Engineer: The target is a bacterial cupin: MAHEHAQPGVVLDLNTFGGSTSTAVVKEKNFEVIRIVVEAGKPIPPHKVEGPITVQCLSGRCTFFVGEEPRELVSGSWLYLTGGTIHALESEENAILLVSILFNRTD

The starting binder is a nanobody: QLQLVESGGGLVQAGGSLRLSCTASGSTFQMGWFRQGPGKEREFVAVIQWREGDTYYVDSVKGRFTISRDNAKNTLYLQMNSLKSEDTAVYYCAATLRPLLPMGYWGKGTRVTVSS

Folding the sequences together gives this model.
């Protein structure tokens, strides 16, 4: 199992990084980036995080719920949420998302 | 190596109540209950964000089920009231350690049977 994180200034190929499992790309004190595998039939239930997030669909398609409102993501789709926005995900086919979580702290 | 151990399932008459418990062996971001009824897909029932206490429910159980936690015991609960036959299912405790990840840790399940 690959355990590598991104290094500053080093190029990653997100098409191959992490393979078929959800993998943290980078963890810094003021943000995190995660490559997420959304598996068909395995929904991510509603939740929220304090800071803003960005979501990019790298491949496949899935349904991203903003609150209770569905949004379809396909390859190339992008959206962001302000902190505290409830969200969930589900999909009938596999999808890969790149997610950034920005922390509200500036300290 | 998070471990989840459920208890509290059983046979109950329609209109009755049951309380499910799940003890976690460590810290989590979100825990919850999923269920799988006969011939059905597994569905989310209720989840709680562990630190913040925010809860979310599937519509079919709102007003009847209450999810809660006891931080000191690392224990998750589901109080199920006004049970209906369609609540019959195996109930699974589940957890994830990070936002936007699917539930990665699952208990073995506890069976709830609601008879009319």
């Amino acid at each position: 199992m690959a355990h590598e994180h991104a290094q500053p200034g080093v190029v990653l190929d997100l098409n191959t990084f992490g393979g078929s499992t959800s993998t943290a790309v980078v963890k810094e004190k003021n943000f995190e980036v995660i490559r997420i595998v959304v598996e068909a039939g395995k929904p991510i239930p509603p939740h929220k995080v304090e800071g803003p997030i960005t979501v990019q669909c790298l491949s496949g398609r899935c349904t991203f719920f903003v609150g209770e409102e569905p949004r379809e993501l396909v390859s190339g789709s992008w959206l962001y949420l302000t902190g505290g926005t409830i969200h969930a995900l589900e999909s009938e086919e596999n999808a890969i998302l790149l997610v950034s979580i920005l922390f509200n702290r500036t300290d | 190596q998070l471990q989840l151990v459920e208890s509290g399932g059983g046979l109950v008459q329609a209109g009755g109540s049951l309380r499910l418990s799940c003890t976690a062996s460590g810290s989590t971001f979100q825990m919850g209950w999923f269920r799988q009824g006969p011939g059905k897909e597994r569905e989310f029932v209720a989840v709680i964000q562990w630190r913040e206490g925010d809860t979310y429910y599937v519509d079919s159980v709102k007003g009847r089920f209450t999810i809660s936690r006891d931080n000191a015991k690392n224990t998750l609960y589901l109080q199920m009231n006004s049970l209906k036959s369609e609540d019959t299912a195996v109930y699974y405790c589940a957890a994830t350690l990070r936002p936007l990840l699917p539930m990665g840790y699952w208990g073995k399940g506890t069976r709830v049977t609601v008879s009319s």

How does it sit?

Analyst: All structures and binding effects here are predicted, not measured. Numbering is sequential along each chain. Binder Leu100 lies against target Ile36, His47, His87 and Val99, while binder Arg98 forms a salt bridge with target Glu32. Binder Phe29, Gln30, Gln49 and Tyr56 line the target loop around His47, and binder Asp54 pairs with that loop's Lys48. Each candidate is compared with the best design so far, the parent.

Engineer: What does F29W/T96P/R98K/L100Y do?

Analyst: It is predicted to be strongly deleterious. In the parent, positions 29, 98 and 100 reach target residues including His47 and Glu32, while Thr96 has no stable partner. The candidate has no reliable pose, so no single replacement can be blamed.

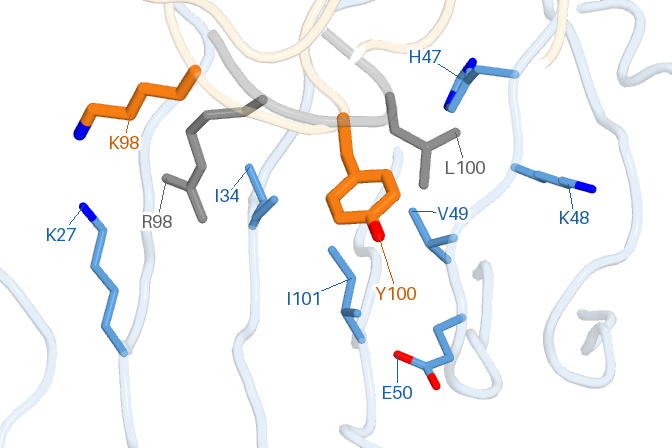
L100Y/R98K overlaid on the parent's pose near target Lys27, Ile34 and His47, with old side chains gray, new ones orange and target residues blue. Throughout, dashed lines are the polar contacts of just the one model drawn; the text goes by what most predictions agree on, which may be fewer bonds.

Engineer: And L100Y alone?

Analyst: It ranks worse. Tyrosine keeps leucine's neighbors, adds target Ile34, Leu89 and Ile101, and hydrogen-bonds to His87. However, the backbone hydrogen bond to target His47 disappears, and binder Pro102 leaves target Ile44. The larger ring may shift the binder loop at a cost.

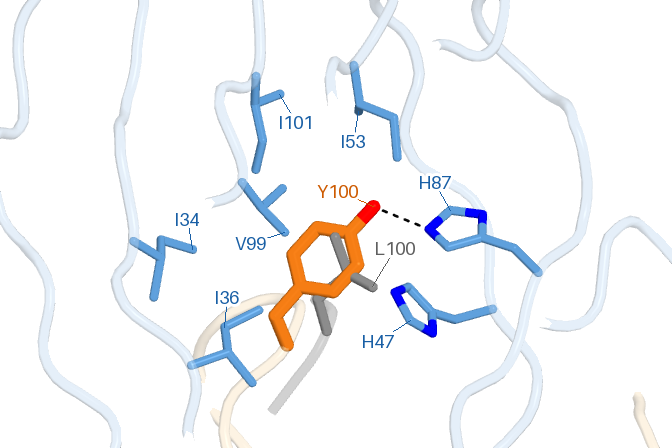
L100Y among target Ile34, Ile36, His47 and His87.

Engineer: What about L100Y/L101E?

Analyst: The predicted effect is negative. Binder Leu101 rests on target Ile36, where a charge plausibly fits poorly. But the new pose is uncertain, and L100Y is already unfavorable alone.

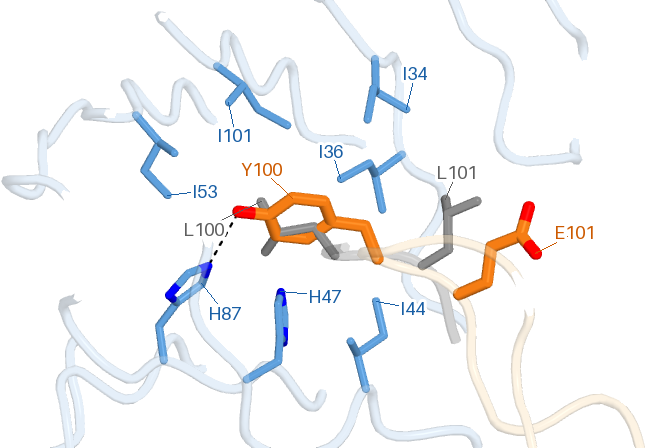
L100Y/L101E near target Ile36, Ile44 and His47.

Engineer: And F29Y/R98K/L100F/L101E?

Analyst: This is predicted to impair binding. It alters the binder's partners for target His47, Glu32 and Ile36 together, and without a dependable pose the cause stays open.

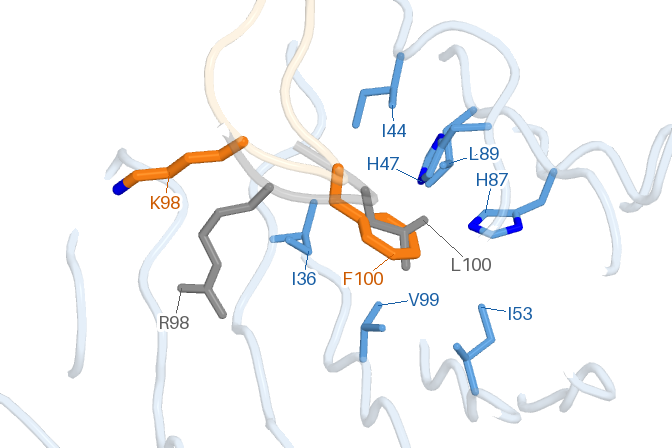
L100F/R98K near target Ile36, His47 and His87.

Engineer: How does Y56F fare?

Analyst: It is predicted to be neutral and is not kept. Either ring lies against target Pro46, His47 and Ile86, suggesting that the hydroxyl contributes little.

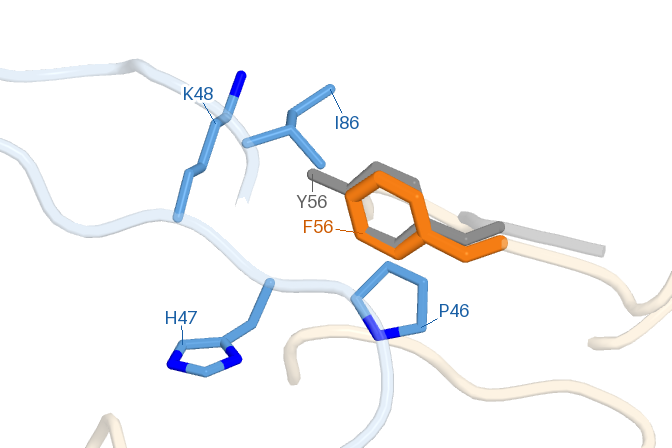
Y56F beside target Pro46, His47 and Ile86.

Engineer: What about F29T/L100M?

Analyst: That candidate ranks worse. The small threonine loses phenylalanine's contact with target His47. Methionine reaches target Ile53 and Ile101 but gives up Ile36 and the backbone bond to His47. Binder Gln30 also loses its bond to target Pro46. Either replacement could be responsible.

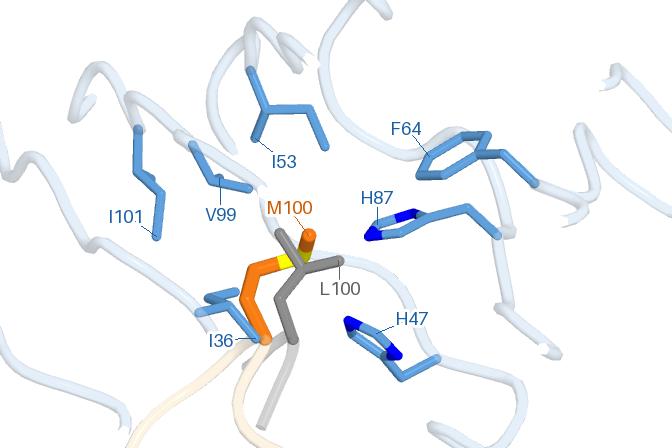
L100M among target His47, Ile53, His87 and Ile101.

Engineer: And R98S?

Analyst: It is predicted to be deleterious. Arginine pairs with target Glu32 and leans on Ile34, whereas serine holds no lasting contact. Those losses apparently outweigh any relief of repulsion from target Lys27.

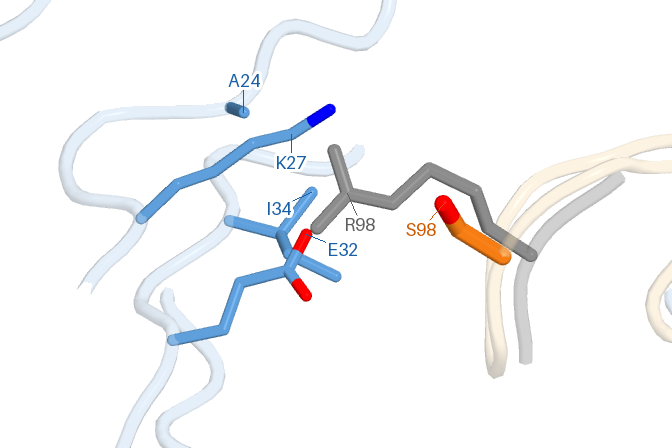
R98S near target Lys27, Glu32 and Ile34.

Engineer: What does F29Y/Y56T/P99Y/L100Y do?

Analyst: It is predicted to improve binding and becomes the parent. Where binder Pro99 touches target Val49, Tyr99 hydrogen-bonds to target Glu32 and covers Ile34 and Ile101 on the strands. Binder Tyr100 settles among the neighboring hydrophobic residues and bonds to target His87. Meanwhile, binder Tyr29 only grazes the target, and Thr56 retains just target Pro46. Since L100Y alone is unfavorable, the adjacent tyrosines may work together, though no replacement is isolated here.

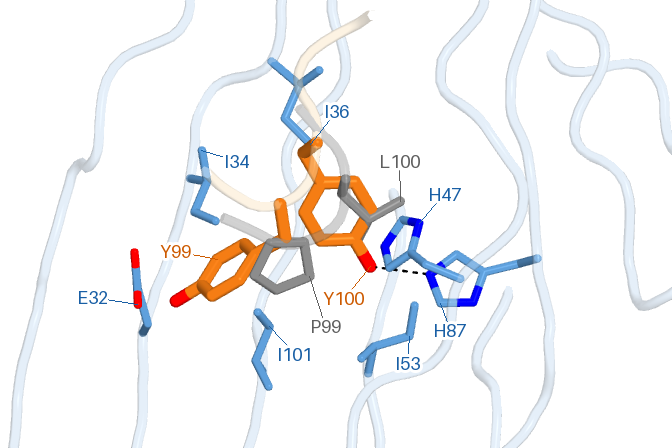
L100Y/P99Y near target Glu32, Ile34, His87 and Ile101.

Engineer: From that parent, what about Y99P/Y100F?

Analyst: The predicted effect is strongly negative. The pair removes the hydroxyls that bond to target Glu32 and His87, along with the aromatic ring at 99. That may explain it, but there is no trustworthy pose to check.

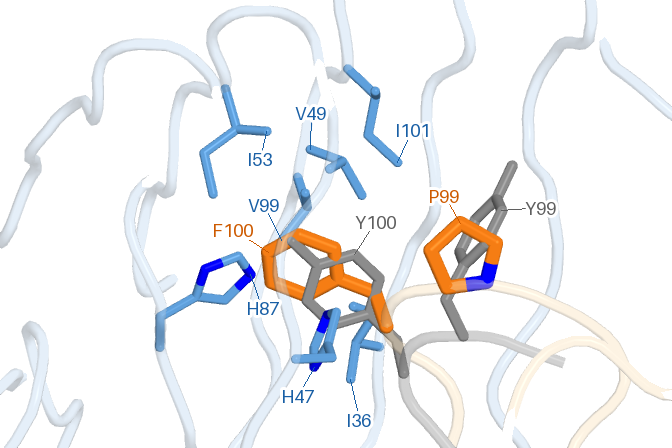
Y100F/Y99P near target His47, Val49 and His87.

Engineer: And Y99H?

Analyst: It ranks about the same, so binder Tyr99 stays. Histidine preserves the hydrogen bond to target Glu32 and the contact with Ile34, while losing Ile101. A ring that can donate a hydrogen bond seems sufficient.

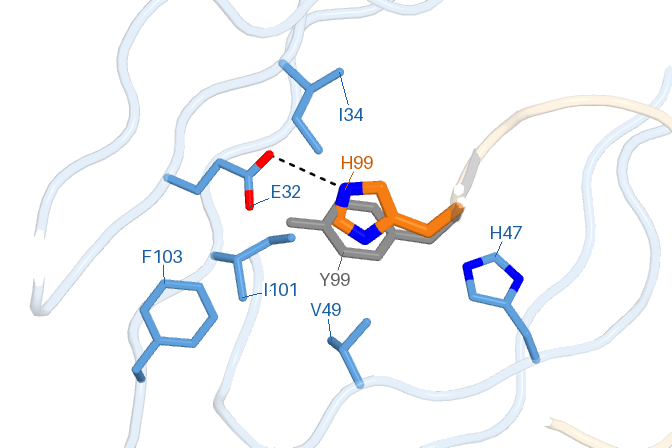
Y99H beside target Glu32, Ile34 and Ile101.

Engineer: How about T56M?

Analyst: The predicted effect is neutral, and threonine stays. Methionine adds target His47 and Ile86 to the existing Pro46 contact, so extra packing here appears to bring little.

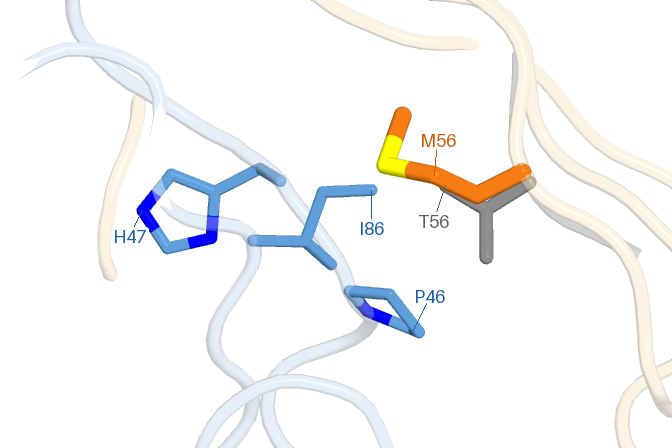
T56M beside target Pro46, His47 and Ile86.

Engineer: What does Q30I do?

Analyst: It is predicted to be beneficial and is carried forward. Glutamine's hydrogen bond to the backbone of target Pro46 goes, but isoleucine keeps Pro45 and adds His47. Binder Gln49 also regains packing against target Lys48. A branched, nonpolar side chain probably suits the proline and histidine rings, and is cheaper to bury than an amide.

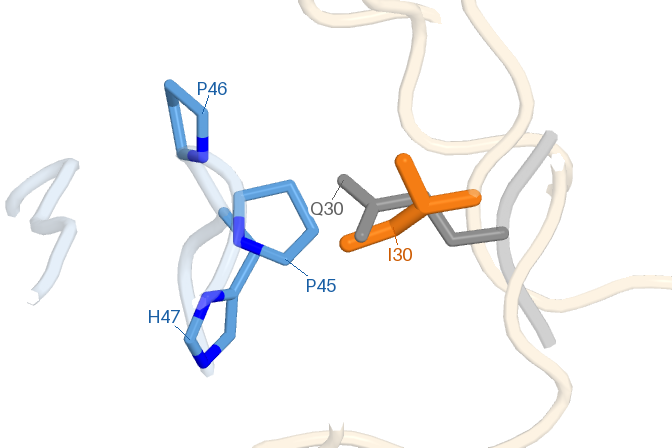
Q30I beside target Pro45, Pro46 and His47.

Engineer: And E52M/T96N?

Analyst: This pair ranks better and gives the new parent. Like glutamate, binder Met52 contacts target Lys48, but it also reaches Glu50, where an uncharged neighbor may be more welcome. Position 96 only brushes target Pro45 before and after, while binder Tyr29 gains a hydrogen bond to target His47. The two replacements' contributions cannot be separated.

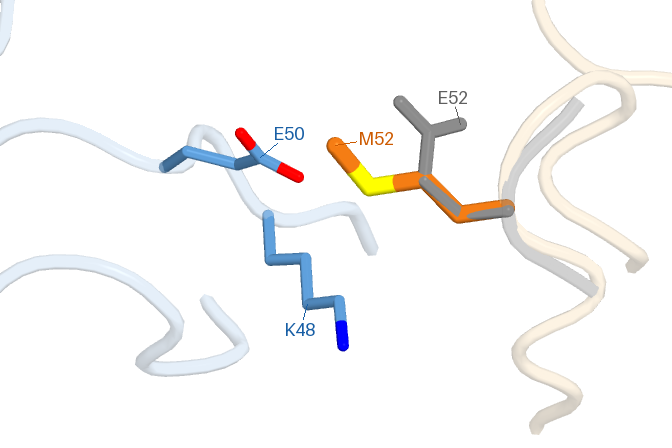
E52M beside target Lys48 and Glu50.

Engineer: What about Y29L?

Analyst: It is predicted to impair binding severely. Binder Tyr29 both rests on and hydrogen-bonds to target His47. Leucine has neither ring nor hydroxyl, a likely reason, although its own placement is unresolved.

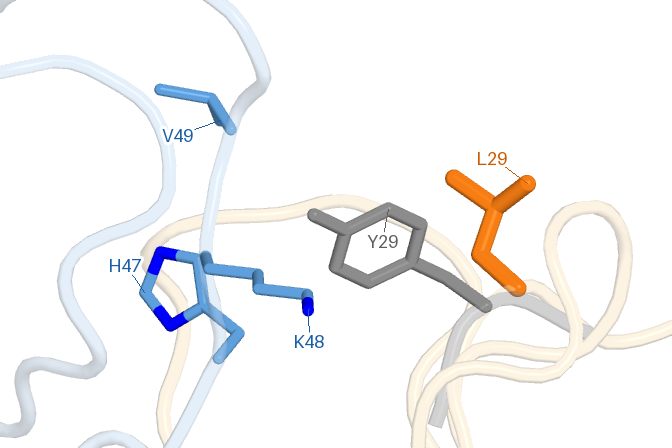
Y29L near target His47, Lys48 and Val49.

Engineer: How does I30Q/R98Q/Y99H/L101Y fare?

Analyst: It ranks far worse. Binder Gln30 trades packing for its former bond to target Pro46. In this parent, Arg98 bonds to the backbone of target Ser22; Gln98 does not, though binder Tyr101 now does, replacing a loosely touching leucine. Binder His99 keeps target Glu32 but covers less surface, and binder Tyr29 loses its bond to target His47. Reversing Q30I probably contributes, but the losses are entangled.

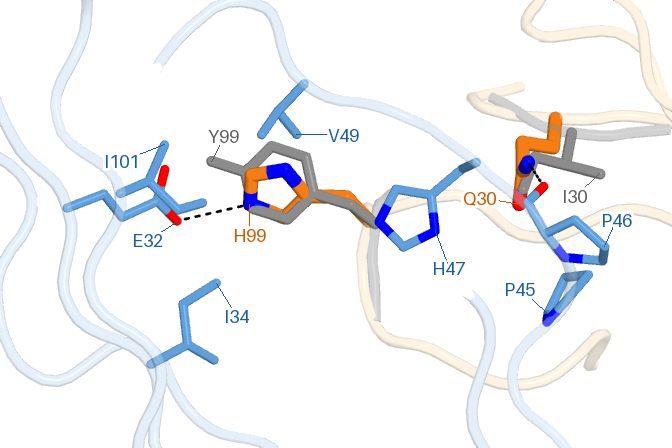
Y99H/I30Q near target Glu32, Ile34, Pro45 and Pro46.

Engineer: And Y29T/Q49L/Y100K/L101I?

Analyst: The combination is predicted to be highly deleterious. It removes side chains that hydrogen-bond to target His47, Lys48 and His87, and alters the lightly engaged binder Leu101. Lysine at 100 would also bring charge into a largely hydrophobic site. With no reliable pose, these remain possible causes.

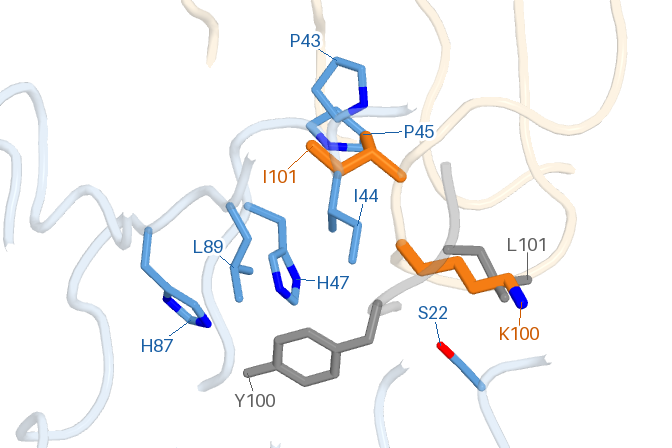
Y100K/L101I overlaid on the parent's pose near target Ser22, His47, His87 and Leu89.

Engineer: Which design is best overall?

Analyst: The one carrying F29Y/Q30I/E52M/Y56T/T96N/P99Y/L100Y: QLQLVESGGGLVQAGGSLRLSCTASGSTYIMGWFRQGPGKEREFVAVIQWRMGDTTYVDSVKGRFTISRDNAKNTLYLQMNSLKSEDTAVYYCAANLRYYLPMGYWGKGTRVTVSS

It ranks far better than the start, with moderate confidence in its predicted interface.

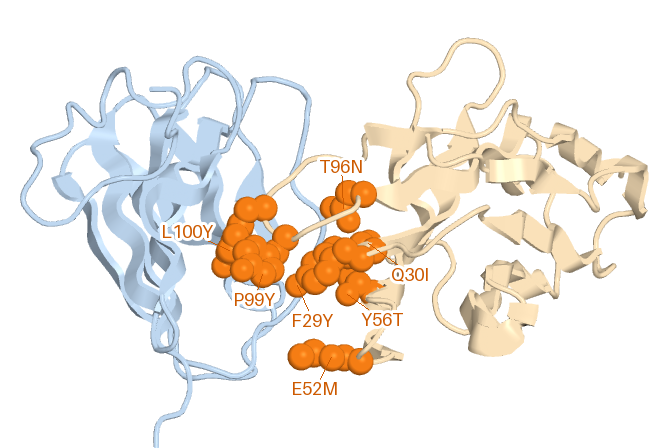
The final complex, with the target pale blue, the binder pale orange and side chains that differ from the start as orange spheres.

Engineer: What does this target want from a binder?

Analyst: On the target's strands, the predictions favor rings that both pack and hydrogen-bond: tyrosine or histidine at binder position 99 for target Glu32, and tyrosine at 100 for target His87 and its hydrophobic surroundings. Tyr100 is favored only in combination with other replacements.

Along the target loop from Pro45 to Glu50, they favor binder Tyr29 against target His47, nonpolar Ile30, and Met52 together with Asn96. Binder Gln49 and Asp54 remain as polar partners for target Lys48, while position 56 tolerates some variety.

The predictions disfavor leucine at 29, serine at 98, and losing both tyrosines at 99 and 100. Charge at 100 or 101 is suspect, though it appears only alongside other changes. Extra contacts alone do not ensure better predicted binding.